The target is human tyrosine-protein kinase receptor Tie-1, specifically a fibronectin type-III domain.

Target sequence: PPVPLAAPRLLTKQSRQLVVSPLVSFSGDGPISTVRLHYRPQDSTMDWSTIVVDPSENVTLMNLRPKTGYSVRVQLSRPGEGGEGAWGPPTLMTTDCPEP

Starting minibinder sequence: SEVRRAVRLYEREARELLREARRDIRQGKRDNARDLLNQVRANERAVREHIKSQGGKISKKDRARLIRVAREVARVDRELARH

Folding the sequences together gives this model.
Amino acid sequence: PPVPLAAPRLLTKQSRQLVVSPLVSFSGDGPISTVRLHYRPQDSTMDWSTIVVDPSENVTLMNLRPKTGYSVRVQLSRPGEGGEGAWGPPTLMTTDCPEP
Amino acid sequence: SEVRRAVRLYEREARELLREARRDIRQGKRDNARDLLNQVRANERAVREHIKSQGGKISKKDRARLIRVAREVARVDRELARH
């Protein structure tokens, strides 16, 4: 199963949205058929929010709090049973302040 | 080897992120730079976990690469603190 070697990349940010590139460098065999993305506010005791994404497309995290750091991580999966890999490292992505 | 490949990928990506972080610092984008430094640290953790999963052995050259990146991270971090 694939093992992520990097945290996901932030492409664009706004006050309440983050656009993220979900496919990260990984060890092990591909191809990657599915990416699961977890996110939550940095100091939250909440469960992770989960999005299932296509590895070839960007994902927009919506309805976020402004000026807030979000912990984000991904899991890569190969096709078929037993294809789910380990979760990669989380990273912080901080939304912008609100626009005036 | 897989370890050597992982270390080289980490080094390449870290240098790209650090270059971008220094640009953000010059432009006054402190939160952006801090997020990029945190990403380099997260990537280092992933590589270290991978090395451990492969038996923990690493060549002197690959260890030196990790140390050099860590030093560069520290330099950028100090630069960010002054701005």
């Amino acid at each position: 199963p694939p093992v992520p070697l990097a945290a996901p990349r932030l492409l664009t940010k706004q006050s309440r949205q983050l656009v993220v590139s979900p496919l990260v460098s990984f060890s092990g065999d591909g191809p990657i058929s599915t990416v699961r993305l977890h996110y939550r506010p940095q100091d939250s005791t909440m469960d992770w929010s989960t999005i299932v994404v296509d590895p070839s497309e960007n994902v927009t995290l919506m309805n976020l709090r402004p000026k807030t750091g979000y912990s984000v991580r991904v899991q890569l999966s190969r096709p078929g049973e037993g294809g789910e890999g380990a979760w990669g490292p989380p990273t912080l992505m901080t939304t912008d302040c609100p626009e005036p | 080897s897989e370890v050597r490949r992982a270390v080289r990928l980490y080094e390449r990506e870290a240098r790209e992120l650090l270059r971008e972080a220094r640009r953000d610092i010059r432009q006054g984008k402190r939160d952006n730079a801090r997020d990029l430094l945190n990403q380099v640290r997260a990537n280092e953790r992933a590589v270290r976990e991978h090395i451990k999963s492969q038996g923990g052995k690493i060549s002197k050259k690959d260890r030196a690469r990790l140390i050099r990146v860590a030093r560069e991270v520290a330099r950028v971090d100090r630069e960010l603190a002054r701005h």

All structures and binding outcomes here are predicted by computation, and none is measured.

## Mutant 1: E13S and L17I

With E13S and L17I in binder helix 1, predicted affinity falls sharply. In the starting design, E13 hydrogen-bonds to target S25 and L17 rests against target R9. The mutant cannot be placed reliably on the target, and either replacement could be responsible. The starting sequence remains the working design.

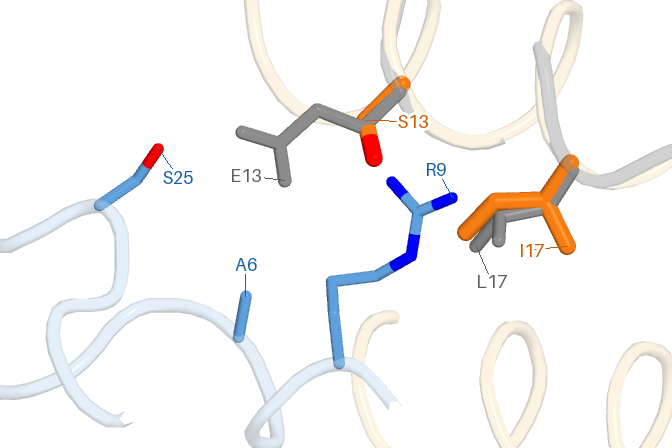
E13S and L17I overlaid on the earlier pose near target A6, R9 and S25, with old side chains gray, new ones orange and target residues blue. Dashes in these pictures mark polar contacts in a single prediction; the text follows the consensus of the predictions, so the two can differ.

## Mutant 2: N43D and V69A

The mutant carrying N43D and V69A scores far below the working design and has no dependable bound model. Binder N43, in helix 2, normally contacts target A6 and hydrogen-bonds to the target A7 backbone. Binder V69, in helix 3, makes no stable target contact, so N43D is the likelier cause.

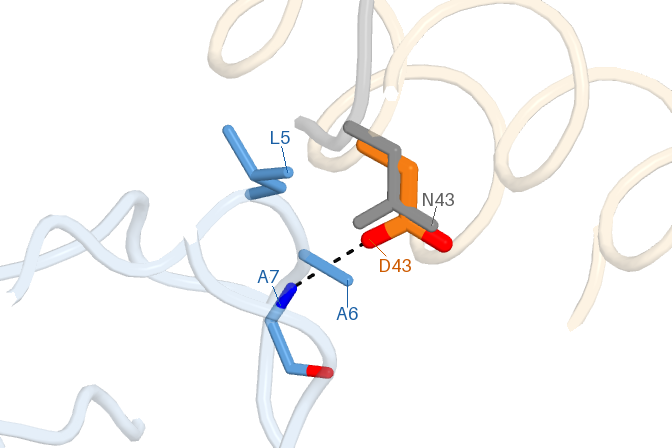
N43D beside target L5, A6 and A7.

## Mutant 3: A42M and N43M

Computed binding goes down steeply with A42M and N43M. Binder A42 only grazes target A7 and P89 to T91, and methionine there may be too bulky. Methionine at binder position 43 cannot reproduce the hydrogen bond to target A7. No convincing complex emerges, and the two effects cannot be separated.

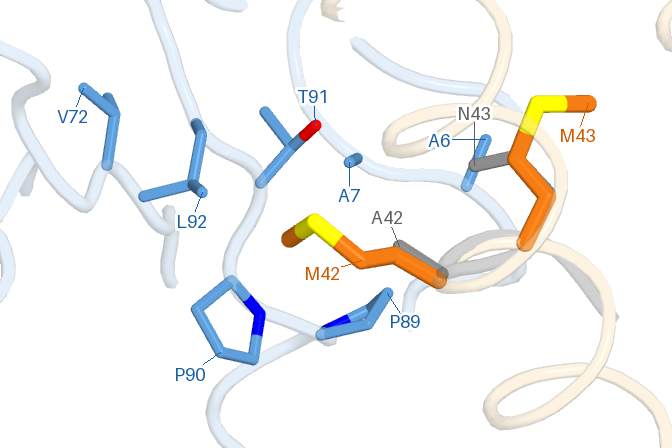
A42M and N43M overlaid on the earlier pose near target A6, A7 and P89 to L92.

## Mutant 4: Q39M

Q39M alone, in helix 2, raises predicted affinity and enters the working design. The glutamine hydrogen-bonds to the backbone of target A7 and P8, whereas the methionine lies against target R9 and T91. The new packing apparently outweighs the lost polar contacts.

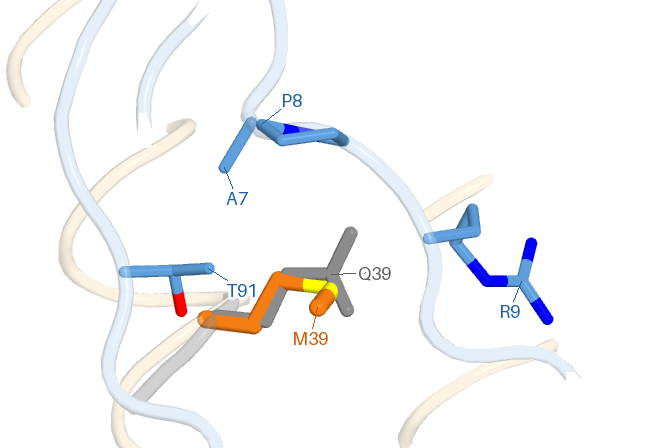
Q39M among target A7, P8, R9 and T91.

## Mutant 5: E2L and A42W

E2L with A42W comes out far behind in the prediction, with no reliable binding geometry. Leucine cannot keep the hydrogen bond from binder E2 to target S27. Tryptophan, like methionine earlier, may not fit where binder A42 approaches target P89 and P90, though neither replacement is tested alone.

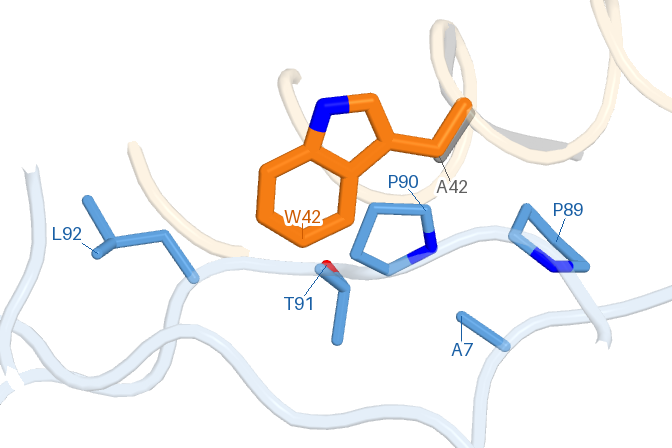
A42W overlaid on the earlier pose near target A7 and P89 to L92.

## Mutant 6: E2Q and M39I

The modelled interface deteriorates with E2Q and M39I. Binder Q2 only brushes target S27, and binder I39 keeps the packing against target R9 but not T91, perhaps because isoleucine has less reach than methionine. Hydrogen bonds from binder N32 to target K13 and from binder D35 to target T94 also disappear.

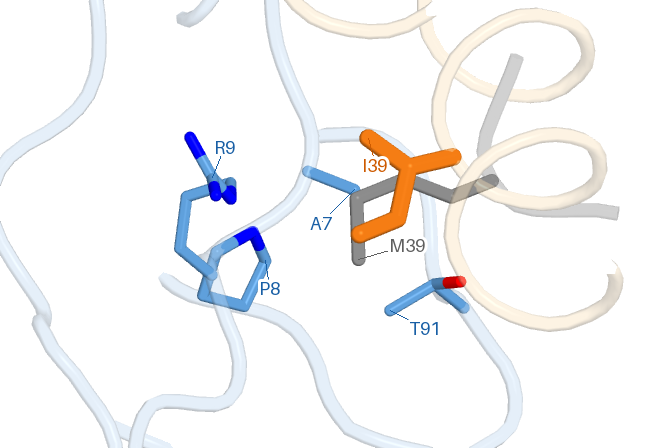
M39I among target A7, P8, R9 and T91.

## Mutant 7: N43E and R82L

Combining N43E with R82L sends computed binding far down and leaves the binder's placement uncertain. Binder R82, in helix 3, has no lasting target contact, which points toward N43E. Glutamate is longer than asparagine, charged, and lacks the amide group that probably donates the hydrogen bond to target A7.

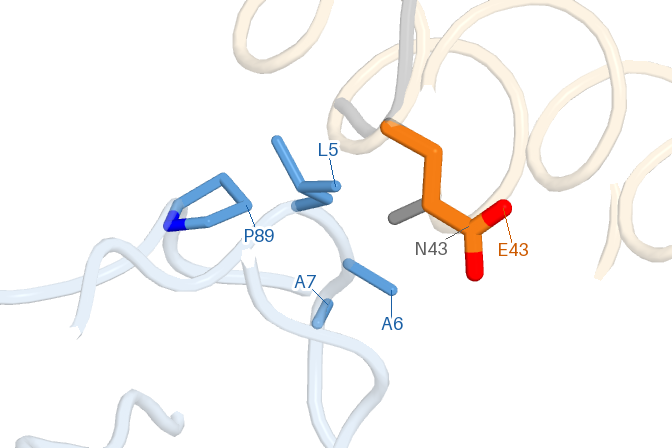
N43E overlaid on the earlier pose near target L5, A6, A7 and P89.

## Mutant 8: N43D

On its own, N43D scores far below the working design, again without a credible complex. This replacement is therefore damaging even without V69A. Aspartate is nearly the same shape as asparagine, which suggests that the site beside target A6 and A7 needs a neutral hydrogen-bond donor as well as a good fit.

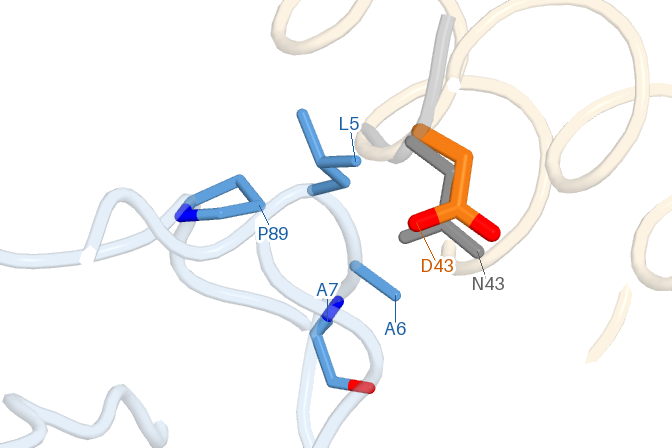
N43D overlaid on the earlier pose near target L5, A6, A7 and P89.

## Mutant 9: L9I and H50F

The modelled interface improves with L9I and H50F, and both join the working design. Binder position 9 skims target L5 and S25 with either side chain. Binder F50 keeps the histidine's packing against target L5 and S27 while giving up its hydrogen bond to S27. A more hydrophobic ring plausibly suits the target leucine, but L9I may also contribute.

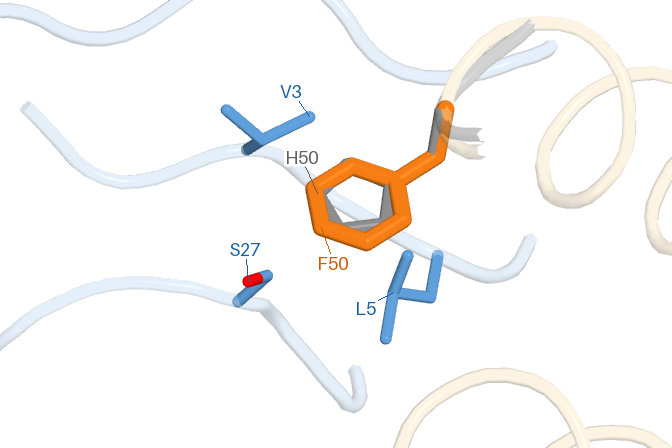
H50F beside target V3, L5 and S27.

## Mutant 10: V47Y

Predicted affinity falls substantially with V47Y in helix 2. The valine lightly touches target L5, and the tyrosine has no consistent target contact. So small a change in contacts does not explain the size of the loss, although the large ring might disturb the binder's own helix packing.

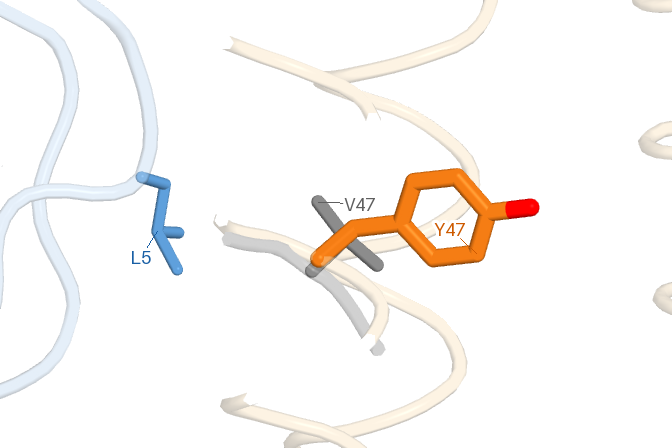
V47Y near target L5.

## Mutant 11: D31S and M39N

D31S with M39N comes out ahead in the prediction and becomes the working design. Binder S31 hydrogen-bonds to target K13, where D31 has no stable contact. Binder N39 trades the methionine's packing for a backbone hydrogen bond with target T91.

Nearby, binder D35 gains a salt bridge to target K13 and packing against target L10 and M93. It loses its hydrogen bond to the target T94 side chain, and binder N32 loses its own to target K13. The gain may reflect this wider rearrangement and cannot be assigned to either replacement.

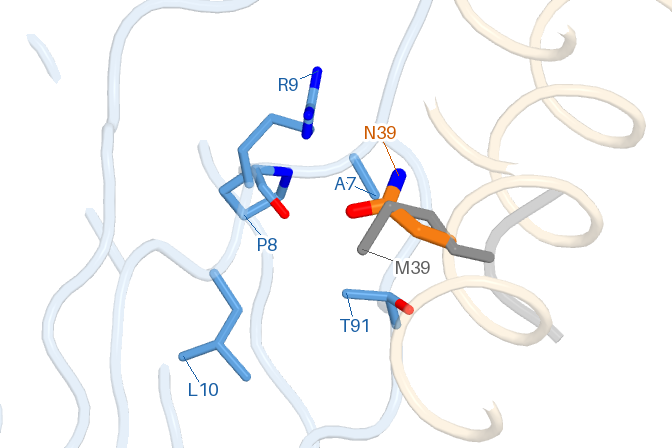
M39N among target A7 to L10 and T91.

## Mutant 12: S31E and N32E

Computed binding goes down with S31E and N32E. Binder E31 replaces the serine's hydrogen bond with salt bridges to target K13 and K67, and binder E32 contacts target K13 more fully than the asparagine does. However, binder D35 loses its packing against target L10 and M93 and its hydrogen bond to the target T94 backbone. The new charge pairs seem not to repay that loss.

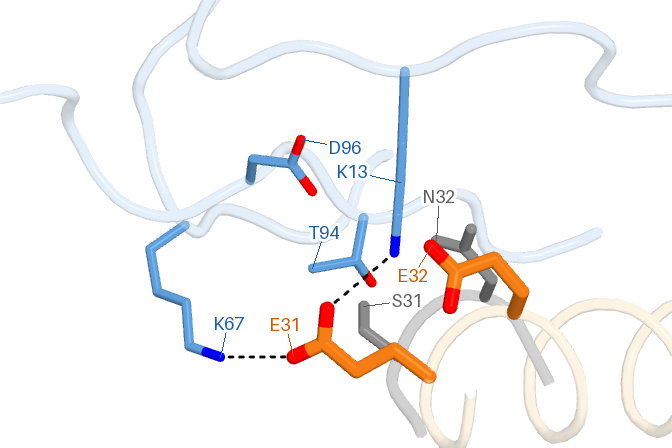
S31E and N32E near target K13, K67, T94 and D96.

## Mutant 13: A6Y and S31D

Under A6Y and S31D, the modelled interface deteriorates markedly. Binder Y6 lies against target L5 as the alanine does, while binder D31 loses the hydrogen bond to target K13. Binder N38 gains packing with target L92, but binder E2, A42 and R45 lose their respective contacts with target S27, P89 and the P90 backbone. Such scattered losses suggest that the binder shifts, possibly to accommodate the tyrosine.

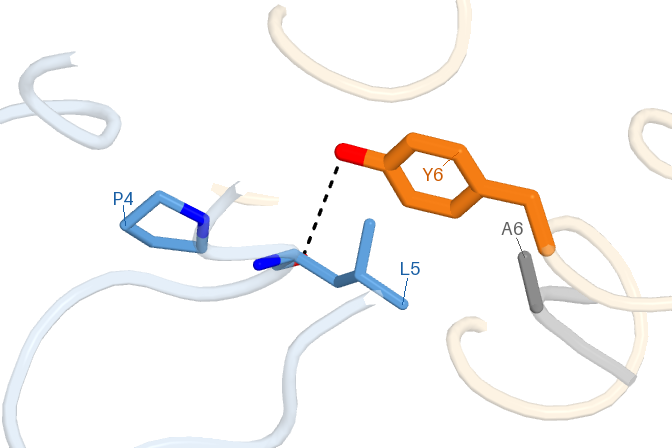
A6Y beside target P4 and L5.

## Mutant 14: I9V and N43I

The pair I9V and N43I scores far below the working design. Binder V9 now packs against target L5, binder F50 reaches target V3, and binder I43 still contacts target A6. The hydrogen bond to the target A7 backbone is gone, however, and the added nonpolar contacts appear unable to substitute for it.

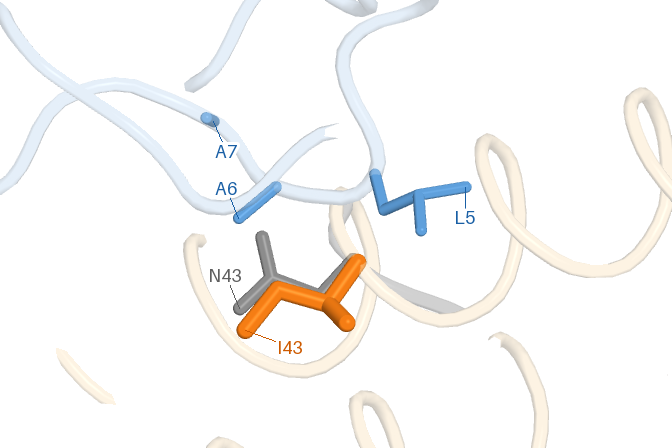
N43I beside target L5, A6 and A7.

## Mutant 15: S31D and N43L

S31D and N43L together bring a large fall in predicted affinity, and no trustworthy bound structure results. They remove the side chains that hydrogen-bond to target K13 and A7. Their shares are unresolved, but the outcome matches that of every other mutant lacking binder N43.

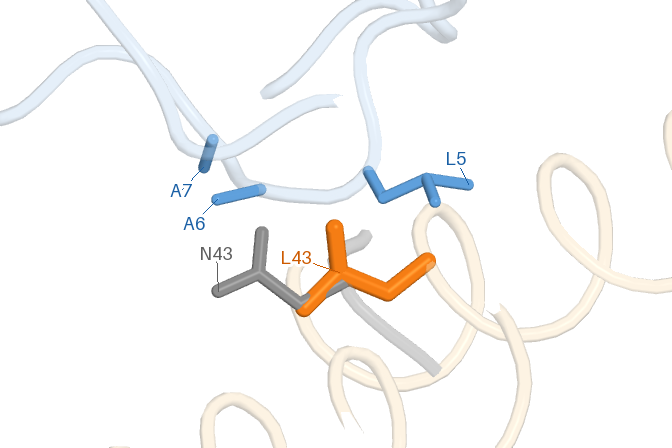
N43L overlaid on the earlier pose near target L5, A6 and A7.

## Mutant 16: I9V and E13R

The mutant with I9V and E13R comes out behind in the prediction. Binder R13 gives up the glutamate's hydrogen bond to target S25 and brings a positive charge close to target R9, which probably repels it. Binder V9 keeps only a glancing contact with target S25, and binder A6 no longer rests on target L5.

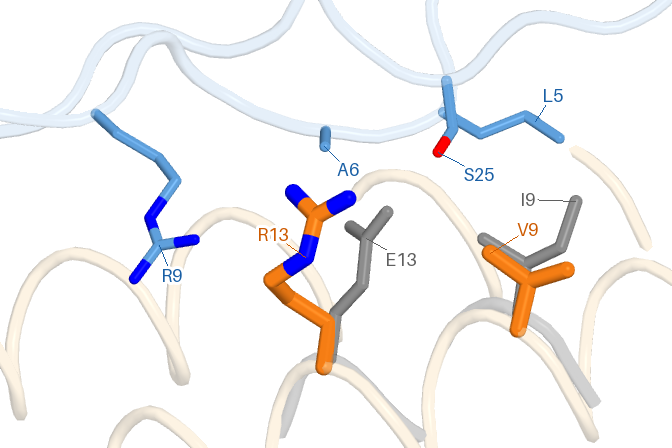
E13R and I9V near target L5, A6, R9 and S25.

## The final design and the target's preferences

The best design is mutant 11, which scores far above the starting design in the prediction and differs from it by L9I, D31S, Q39N and H50F.

Final sequence: SEVRRAVRIYEREARELLREARRDIRQGKRSNARDLLNNVRANERAVREFIKSQGGKISKKDRARLIRVAREVARVDRELARH

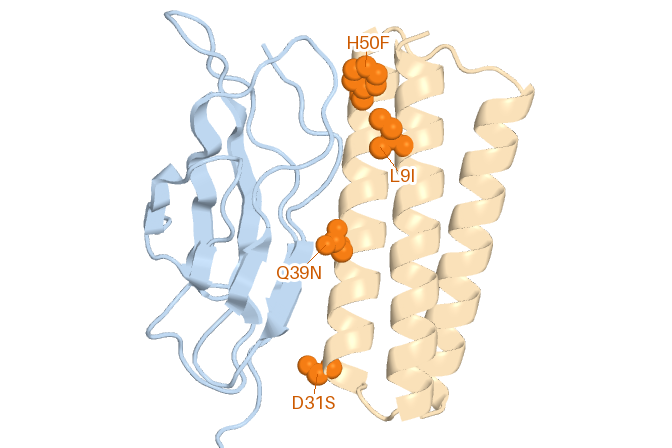
The final complex, with the target pale blue, the binder pale orange and side chains that differ from the start as orange spheres.

The predictions favor an interface carried mainly by binder helix 2. The clearest preference is for asparagine at binder position 43, a compact, neutral amide bonded to the target A7 backbone. On one side, binder A42, A46 and F50 provide nonpolar packing across target P89 and L5. On the other, binder S31 and D35 engage target K13, with D35 also contacting target L10, M93 and T94. Binder N38, N39 and R45 add hydrogen bonds along target P90 to L92. Position 39 accepts different chemistries, with methionine and asparagine both contacting target T91 in favored designs.

In helix 1, the predictions favor keeping binder E2 and E13 as hydrogen-bond partners for target S27 and S25, and a small A6 against target L5. The final model also has binder R5 bonded to the target F26 backbone, and binder L17 and E20 meeting target R9 through packing and a salt bridge.

The predictions argue against acidic or hydrophobic replacements for binder N43 and against tyrosine at binder position 47. With less certainty, because the evidence comes from paired replacements, they also disfavor bulky side chains at binder positions 6 and 42, a positive charge near target R9, and added salt bridges that come at the expense of binder D35's contacts.